Antibody edits against subunit F of a Saccharopolyspora V/A-type ATPase

The binder, an antibody Fv, covered two adjoining parts of this H+-transporting ATPase subunit: a largely hydrophobic surface of strands running into the C-terminal loop, and a helical flank bearing charged side chains. All structures and outcomes here are model predictions, and none has been checked by experiment.

Target: MGTVVAIGEWARVQGWGLVGVEIRGGEDAAAVQLSWDSLGDDVSVVILTPAAAEALDHRLDGSALPLVAVMPP

Starting antibody: VH: QVQLVQSGAEVKKPGSSVKVSCKASGYTFAIYEMHWVRQAPGQGLEWIGWIITFFGETEYNEKFKGKATITADESTNTAYMELSSLRSEDTAVYYCARSSNLSGLAYWGQGTLVTVSS VL: DIQMTQSPSTLSASVGDRVTITCRSSQSLYNEEVKNRLEWYQQKPGKAPKLLIYKASRLQSGVPARFSGSGSGTEFTLTISSLQPDDFATYYCFQNTYYPYTFGQGTKVEVK

This is the structural model for those sequences.
């Protein structure tokens, strides 16, 4: 079973830490890009805030892992 | 390949209810929004709402609050929309559609005609 | 609610024509979380809509390159560079930037 990571602004993602999800920085686009680039091969699902998904943009195109779940606005 | 298969056409009397199903396959059901859209005969499209089970959330067009109830059963990969207190103006084709994560409604069910007549 | 107004409502065209359909929103389709979430759909009688364009200008996989989208804010266009027989259909714009999400009233492209 792979790791689940959440990327986005702290206020939106901090609660995921209570259920064992790893939280990565995402207060701005640069932080989101760095957090995305640091993902290991063991990550199976990434939870993104809407702003984080916008910052990654076309980088999320494609069918490969990790699976991406975008939080509703 | 993604497929959305909806339940068959329904003919209902005013005042009754109907529950339309949308069975999904070919993708991870829980992490995508399932939307419902209707089209009255000869008319345009109207967005009703969506459900996403991964986050346990629903959203409704205010126009359809109290009329439509959207649910899902993750164990069968099936979304449902129930329409209550049916009236003749609820006659329409009802579609389910899945958004891709970062794009629009790329996959649509075949539609379910609900006809409300006395 | 954001109203989406398409023009024209009906368009007569011939194979090979360049076709442009305009969609105007009653409010700017911009917010801090998402930007210009505007989509274009094609629908033929008896069929479900088919996604052509998302995020105003991005071509959906499997859609011919003759389709393109442009615009931002309140005005958006769908262009078919050289109309083909398969392109006679009704086209809808759809905004999913602000709740409730809303469709335009549609533009029917019919044979001249």
């Amino acid at each position: 079973m792979g790791t689940v990571v959440a990327i986005g602004e702290w206020a939106r993602v901090q609660g995921w830490g209570l259920v064992g999800v790893e939280i990565r920085g995402g207060e701005d686009a640069a932080a989101v890009q760095l957090s995305w680039d640091s993902l290991g091969d063991d990550v199976s699902v990434v939870i993104l805030t809407p702003a984080a998904a916008e910052a990654l943009d076309h980088r999320l195109d494609g069918s490969a892992l990790p699976l991406v779940a975008v939080m509703p606005p | 390949q993604v497929q959305l298969v909806q339940s068959g056409a329904e003919v209902k009397k005013p005042g009754s209810s109907v529950k339309v199903s949308c069975k999904a396959s070919g993708y991870t059901f829980a992490i995508y929004e399932m939307h419902w859209v209707r089209q009255a005969p000869g008319q345009g499209l109207e967005w009703i709402g969506w459900i996403i089970t991964f986050f346990g959330e629903t959203e409704y067009n205010e126009k359809f609050k109290g009329k439509a109830t959207i649910t899902a059963d993750e164990s069968t990969n099936t979304a449902y929309m129930e329409l209550s207190s049916l009236r003749s103006e609820d006659t329409a084709v009802y579609y389910c559609a899945r958004s891709s994560n970062l794009s629009g409604l790329a996959y649509w069910g075949q539609g379910t005609l609900v006809t409300v007549s006395s | 609610d954001i109203q989406m107004t398409q023009s024209p409502s009906t368009l007569s065209a011939s194979v090979g024509d360049r076709v442009t359909i305009t969609c105007r929103s009653s409010q700017s389709l911009y917010n801090e979380e998402v930007k210009n979430r505007l989509e274009w759909y094609q629908q033929k009688p008896g069929k479900a809509p088919k996604l052509l364009i998302y995020k105003a200008s991005r071509l959906q996989s499997g859609v011919p390159a003759r389709f393109s989208g442009s615009g931002s804010g309140t005005e958006f266009t769908l262009t078919i560079s050289s109309l083909q027989p398969d392109d006679f259909a009704t086209y809808y714009c759809f905004q999913n930037t602000y709740y409730p999400y809303t469709f335009g009233q549609g533009t029917k492209v019919e044979v001249k």

H: and L: mark the antibody's heavy and light chains, each numbered sequentially, and unprefixed residues belong to the target. Each design was made from, and compared with, the best so far, called the working design.

Design 1. H:Asn101 to Leu changed a CDR-H3 residue lying against Val70, while L:Arg58 to Ser removed a CDR-L2 salt bridge to Asp57. The pair was predicted to be tolerated, with no real gain, and was not kept. The leucine reached Leu60, Val68 and Val70, while the serine made no lasting contact. Better hydrophobic packing may have offset the lost bridge.

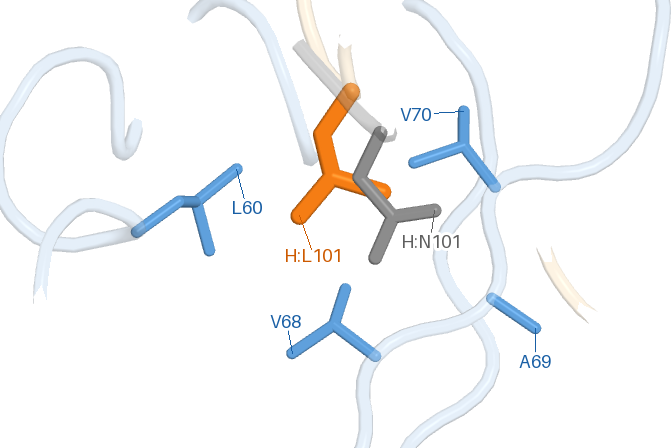
H:Asn101 to Leu beside Leu60, Val68 and Val70, with the old side chain gray, the new one orange and target residues blue. Dashes in these pictures mark polar contacts in a single prediction; a bond that most other predictions lack is treated as absent in the text.

Design 2. H:Ile31 to Val shortened a CDR-H1 residue touching Leu67 and Ala69. In CDR-H2, H:Phe54 to Ser removed a ring from Ile47 and Ala69, and H:Phe55 to Asp removed another from Trp16, Ile47 and the stretch from Ala69 to Pro72. The design was predicted to bind far worse and was dropped. It had no reliable pose, plausibly because small polar groups could not cover this greasy surface.

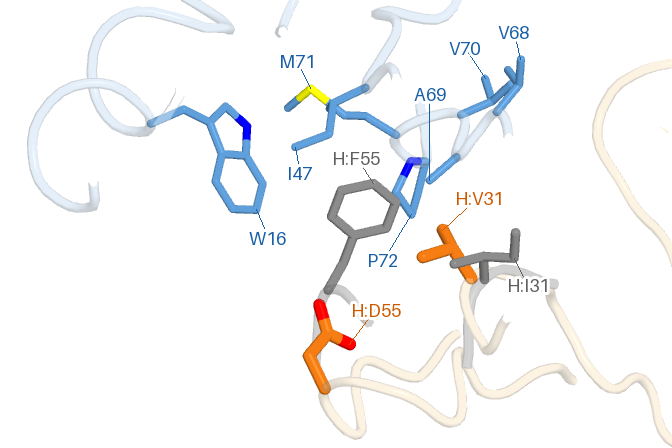
H:Phe55 to Asp and H:Ile31 to Val, overlaid on the earlier pose near Trp16, Ile47 and Ala69.

Design 3. H:Ile31 to Val, beside Leu67 and Ala69, was combined with H:Phe55 to Arg on the Trp16 patch and H:Asn101 to Ile at Val70. These edits were predicted to be severely damaging and were discarded. The binder could not be placed with confidence. A charge on the hydrophobic patch was the likeliest cause, though it was not isolated.

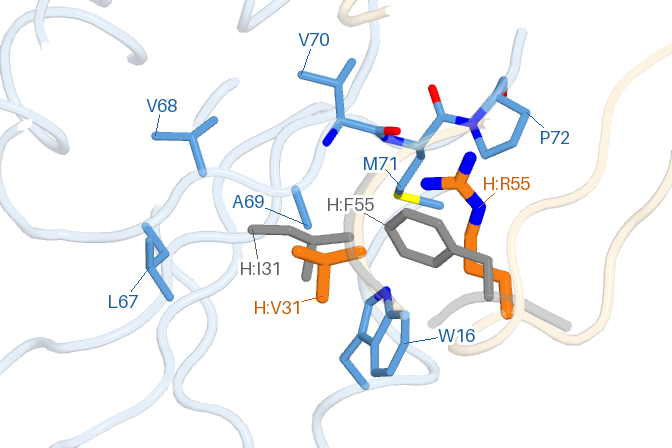
H:Phe55 to Arg and H:Ile31 to Val, overlaid on the earlier pose near Trp16, Leu67 and Ala69.

Design 4. H:Ile31 to Val was made alone, taking a methylene from the residue against Leu67 and Ala69. It was predicted to bind better and became the working design. Valine retained only the Ala69 contact, so the contacts did not explain the gain. The result did suggest that valine had not caused the two preceding losses.

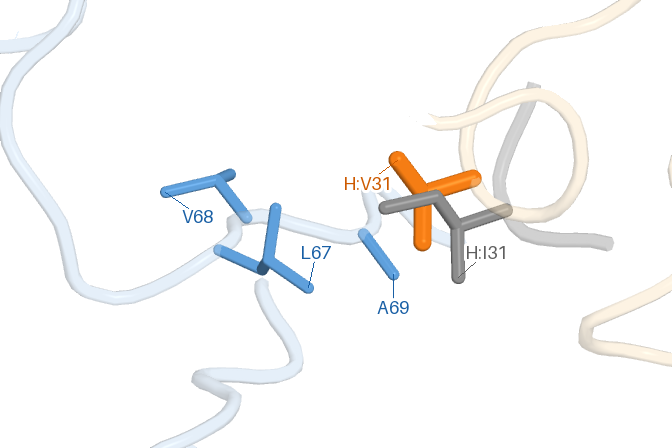
H:Ile31 to Val beside Leu67, Val68 and Ala69.

Design 5. H:Phe55 to Asp, also alone, replaced the ring spanning Trp16, Ile47 and Ala69 to Pro72. Binding was predicted to be far weaker, and the edit was rejected. This one change sufficed to abolish a dependable pose, probably because a short carboxylate covers little hydrophobic surface and is costly to bury.

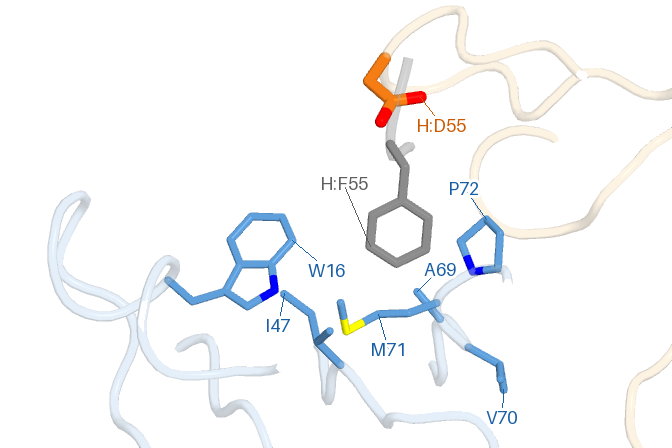
H:Phe55 to Asp, overlaid on the earlier pose near Trp16, Ile47 and Met71.

Design 6. H:Glu33 to Leu changed a CDR-H1 residue grazing Pro72, and H:Asn101 to Leu one that now touched Leu60 and Val70. The pair was predicted to be advantageous and was carried forward. H:Leu33 still only brushed Pro72, while H:Leu101 settled against Val68 and Val70. Both replaced polar groups near nonpolar surface, so either could have helped.

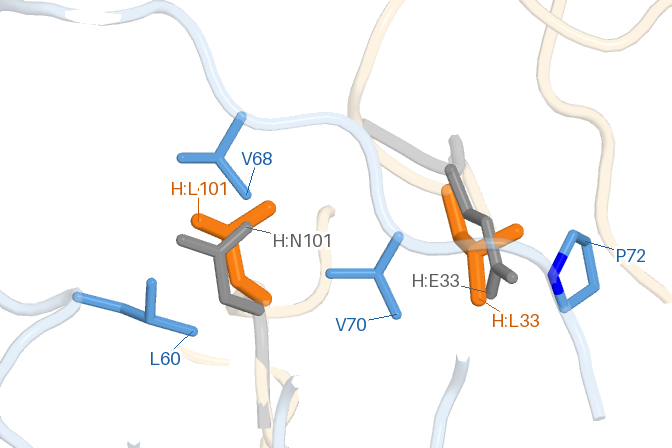
H:Asn101 to Leu and H:Glu33 to Leu with Leu60, Val68, Val70 and Pro72.

Design 7. H:Phe54 to Leu and H:Phe55 to Leu exchanged both CDR-H2 rings, the first resting on Val45, Ile47 and Ala69, the second on the Trp16 patch. The design was predicted to bind much more weakly and was set aside. No convincing pose emerged. Hydrophobicity alone seemed insufficient, and at least one position probably needed a ring's breadth.

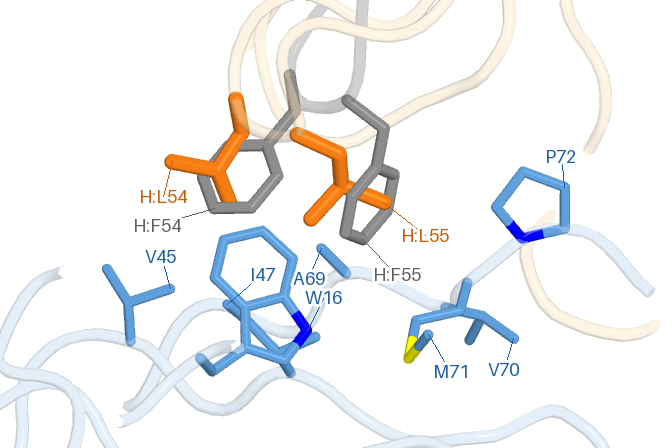
H:Phe54 to Leu and H:Phe55 to Leu with Trp16, Val45, Ile47 and Ala69.

Design 8. H:Trp50 to Phe shrank a CDR-H2 ring against Pro72, and L:Tyr99 to Ile replaced a CDR-L3 ring skimming Pro72 and Pro73. Together they were predicted to be highly damaging and were not adopted. The pose became uncertain. Prolines stack well against aromatic faces, and either edit may have weakened that support.

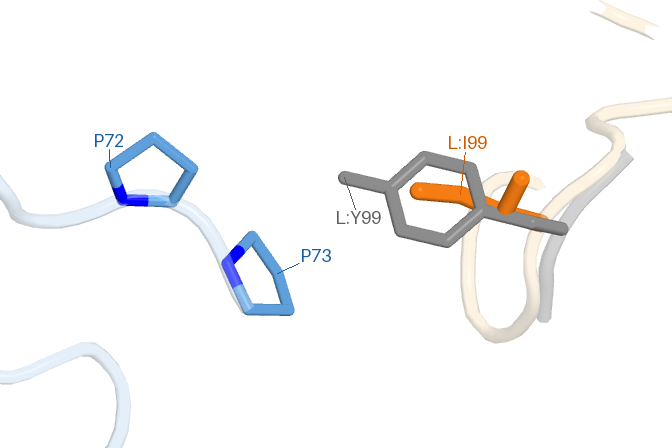
L:Tyr99 to Ile, overlaid on the earlier pose near Pro72 and Pro73.

Design 9. H:Phe54 to His altered the ring on Val45, Ile47 and Ala69, while L:Arg37 to Tyr removed a CDR-L1 salt bridge to Glu54. The design was predicted to bind far worse and was dropped. With no trustworthy pose, the cost of a more polar ring could not be separated from that of the lost charge pair.

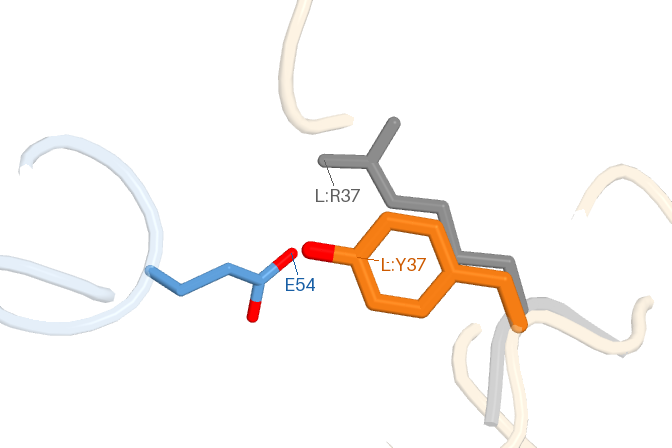
L:Arg37 to Tyr, overlaid on the earlier pose near Glu54.

Design 10. H:Phe55 to Pro changed the ring on the Trp16 patch, and L:Arg37 to Gly and L:Arg58 to Ile removed bridges to Glu54 and Asp57, respectively. The combination was predicted to be severely damaging and was discarded. No stable placement was found, probably because both the hydrophobic and the charged surfaces had lost partners.

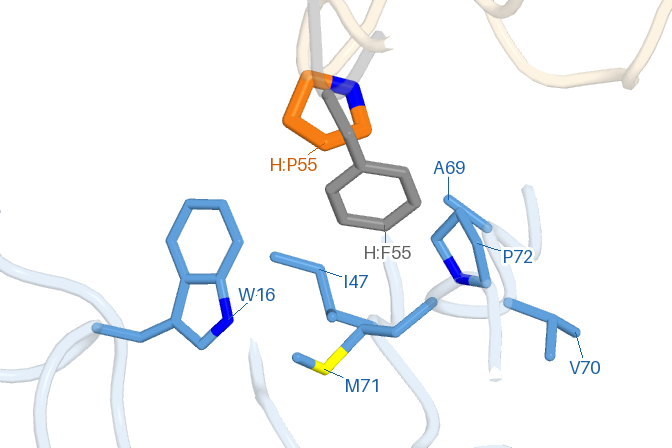
H:Phe55 to Pro, overlaid on the earlier pose near Trp16, Ile47 and Pro72.

Design 11. H:Ile52 to Val trimmed a CDR-H2 residue lightly touching Val70 and Pro72, and L:Arg58 to Trp replaced a partner of Asp57. Much weaker binding was predicted, and neither edit was kept. The pose was unreliable. Since design 1 had tolerated losing that bridge, tryptophan's bulk or poorer support within CDR-H2 may have mattered more.

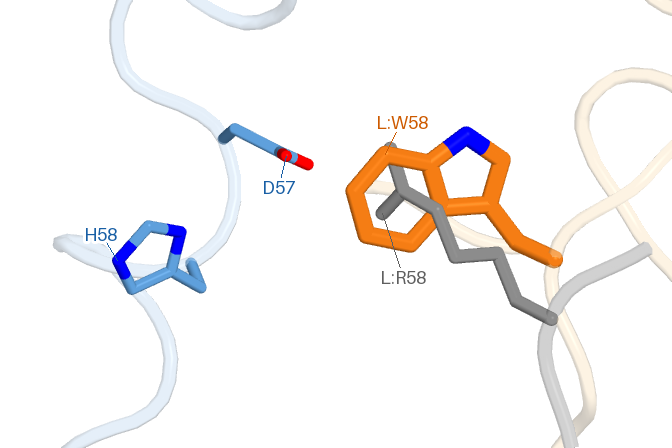
L:Arg58 to Trp beside Asp57 and His58.

Design 12. H:Leu33 to Tyr enlarged the residue brushing Pro72, and L:Tyr99 to Phe took the hydroxyl from the ring skimming Pro72 and Pro73. The design was predicted to bind more tightly and became the working design. H:Tyr33 lay against Pro72 and hydrogen-bonded to the backbone of Val70 and Met71, whereas L:Phe99 made no persistent contact. In CDR-L1, L:Glu33, L:Val34 and L:Lys35 gained contacts with Ala51, Pro50 and Glu54, respectively. The backbone bonds were the most plausible benefit, although tyrosine was not tested alone.

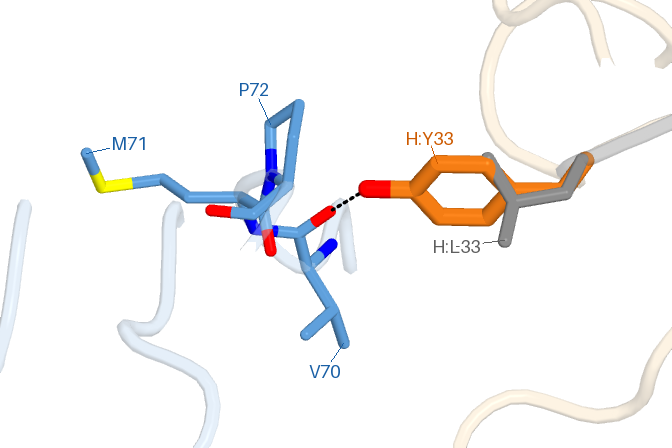
H:Leu33 to Tyr with Val70, Met71 and Pro72.

Design 13. L:Glu33 to Asp shortened a residue that bridged to Arg12, touched Pro50 and Ala51, and sat near the like charge of Glu9. L:Val34 to Gly removed a side chain from Pro50, and L:Arg58 to Lys changed a partner of Asp57. The design was predicted to bind worse and was not kept. Lysine preserved its bridge, but aspartate lost Arg12 and only grazed the target, and glycine made no lasting contact. Heavy-chain contacts with Leu67, Val68 and Asp57 also disappeared, while one with Pro73 appeared. Lost reach in CDR-L1 was a likely cause.

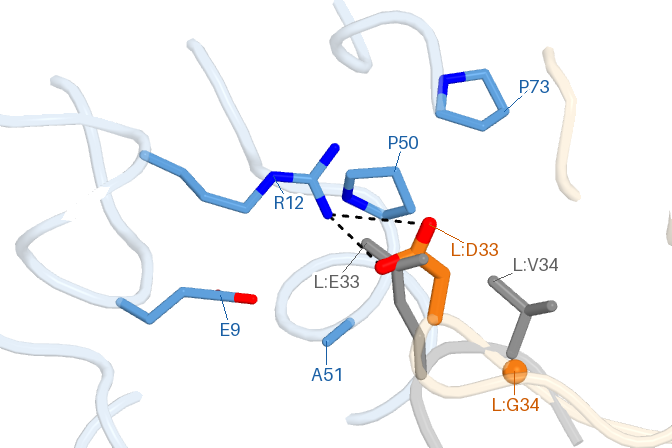
L:Glu33 to Asp and L:Val34 to Gly with Glu9, Arg12, Pro50 and Ala51.

Design 14. H:Tyr33 to Arg replaced the ring bonded to the Val70 and Met71 backbone, and H:Leu102 to Arg changed a CDR-H3 residue against Ala53 and Asp57. The pair was predicted to be highly damaging and was rejected. No credible pose remained. Despite the acidic residues near H:102, one or both sites probably had trouble accommodating a long, charged side chain.

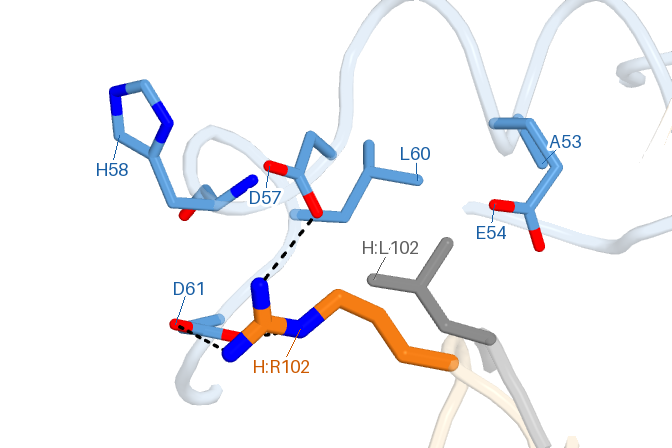
H:Leu102 to Arg with Ala53, Glu54, Asp57 and Leu60.

Design 15. H:Thr53 to Leu and H:Thr58 to Ile in CDR-H2, with H:Gly104 to Ala in CDR-H3, changed residues that had no regular contact with the target. The edits were predicted to be advantageous and were carried forward. The new side chains also stayed clear, while H:Leu101 gained Leu60 and L:Lys35 lost Glu54. The loops may have been better shaped, but the contacts offered no clear explanation.

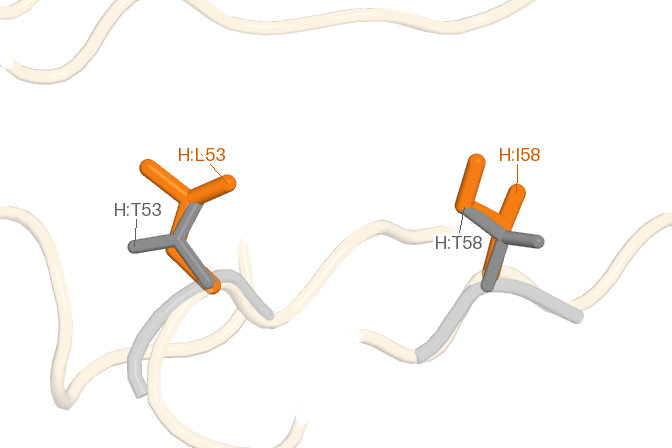
H:Thr53 to Leu and H:Thr58 to Ile, with no target residue near enough to draw.

Design 16. H:Phe55 to Tyr added a hydroxyl to the ring on the Trp16 patch, and L:Phe99 to Trp enlarged a ring that now touched Pro73. The design was predicted to bind more weakly and was dropped. Tyrosine kept the existing contacts and added hydrogen bonds to the Ala69 and Met71 backbone, and L:Lys55 gained contact with Glu54, but tryptophan lost Pro73. Either burying the hydroxyl or fitting the larger indole may have outweighed those gains.

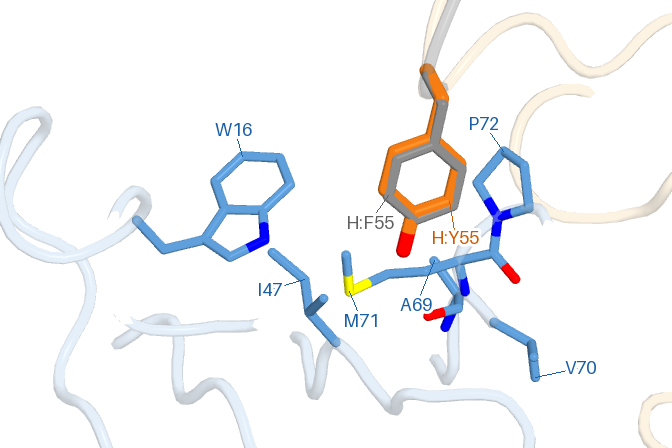
H:Phe55 to Tyr with Trp16, Ile47, Ala69 and Met71.

Design 15 was the best overall, with a confidently modelled interface, and was predicted to bind far better than the start. It carried H:Val31, H:Tyr33, H:Leu53, H:Ile58, H:Leu101, H:Ala104 and L:Phe99.

Final antibody: VH: QVQLVQSGAEVKKPGSSVKVSCKASGYTFAVYYMHWVRQAPGQGLEWIGWIILFFGEIEYNEKFKGKATITADESTNTAYMELSSLRSEDTAVYYCARSSLLSALAYWGQGTLVTVSS VL: DIQMTQSPSTLSASVGDRVTITCRSSQSLYNEEVKNRLEWYQQKPGKAPKLLIYKASRLQSGVPARFSGSGSGTEFTLTISSLQPDDFATYYCFQNTYFPYTFGQGTKVEVK

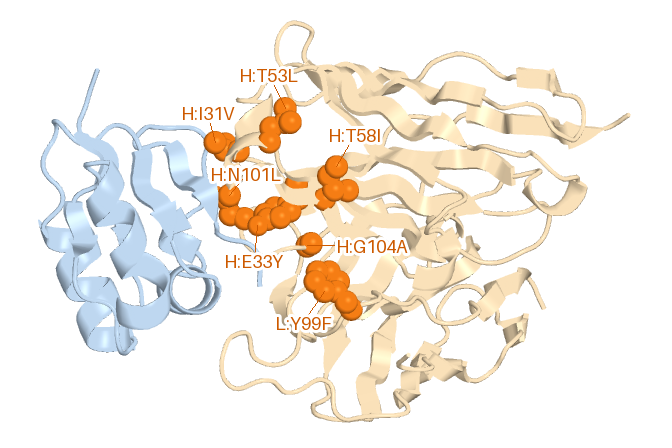
The final complex, with the target pale blue, the binder pale orange and side chains differing from the start as orange spheres.

Against this target, the predictions favored phenylalanines at H:54 and H:55 over the hydrophobic surface around Trp16, Val45, Ile47 and Ala69, with a compact valine at H:31. The C-terminal stretch suited aromatics: H:Trp50 against Pro72, L:Phe99 by Pro73, and H:Tyr33 bonding to the Val70 and Met71 backbone. The favored designs had leucine at H:101, covering Leu60, Val68 and Val70, and at H:102 by Ala53. On the charged flank they kept long, complementary side chains, with L:Glu33 reaching Arg12, and L:Arg37, L:Lys55 and L:Arg58 meeting Glu54 and Asp57.

The clearest thing to avoid was a negative charge at H:55, and every design that gave up the aromatic ring there was predicted to bind far worse. With less certainty, because the edits came in groups, the predictions also disfavored replacing H:Phe54, shrinking the rings around Pro72, shortening the CDR-L1 side chains, removing L:Arg37 and putting arginine at H:33 or H:102.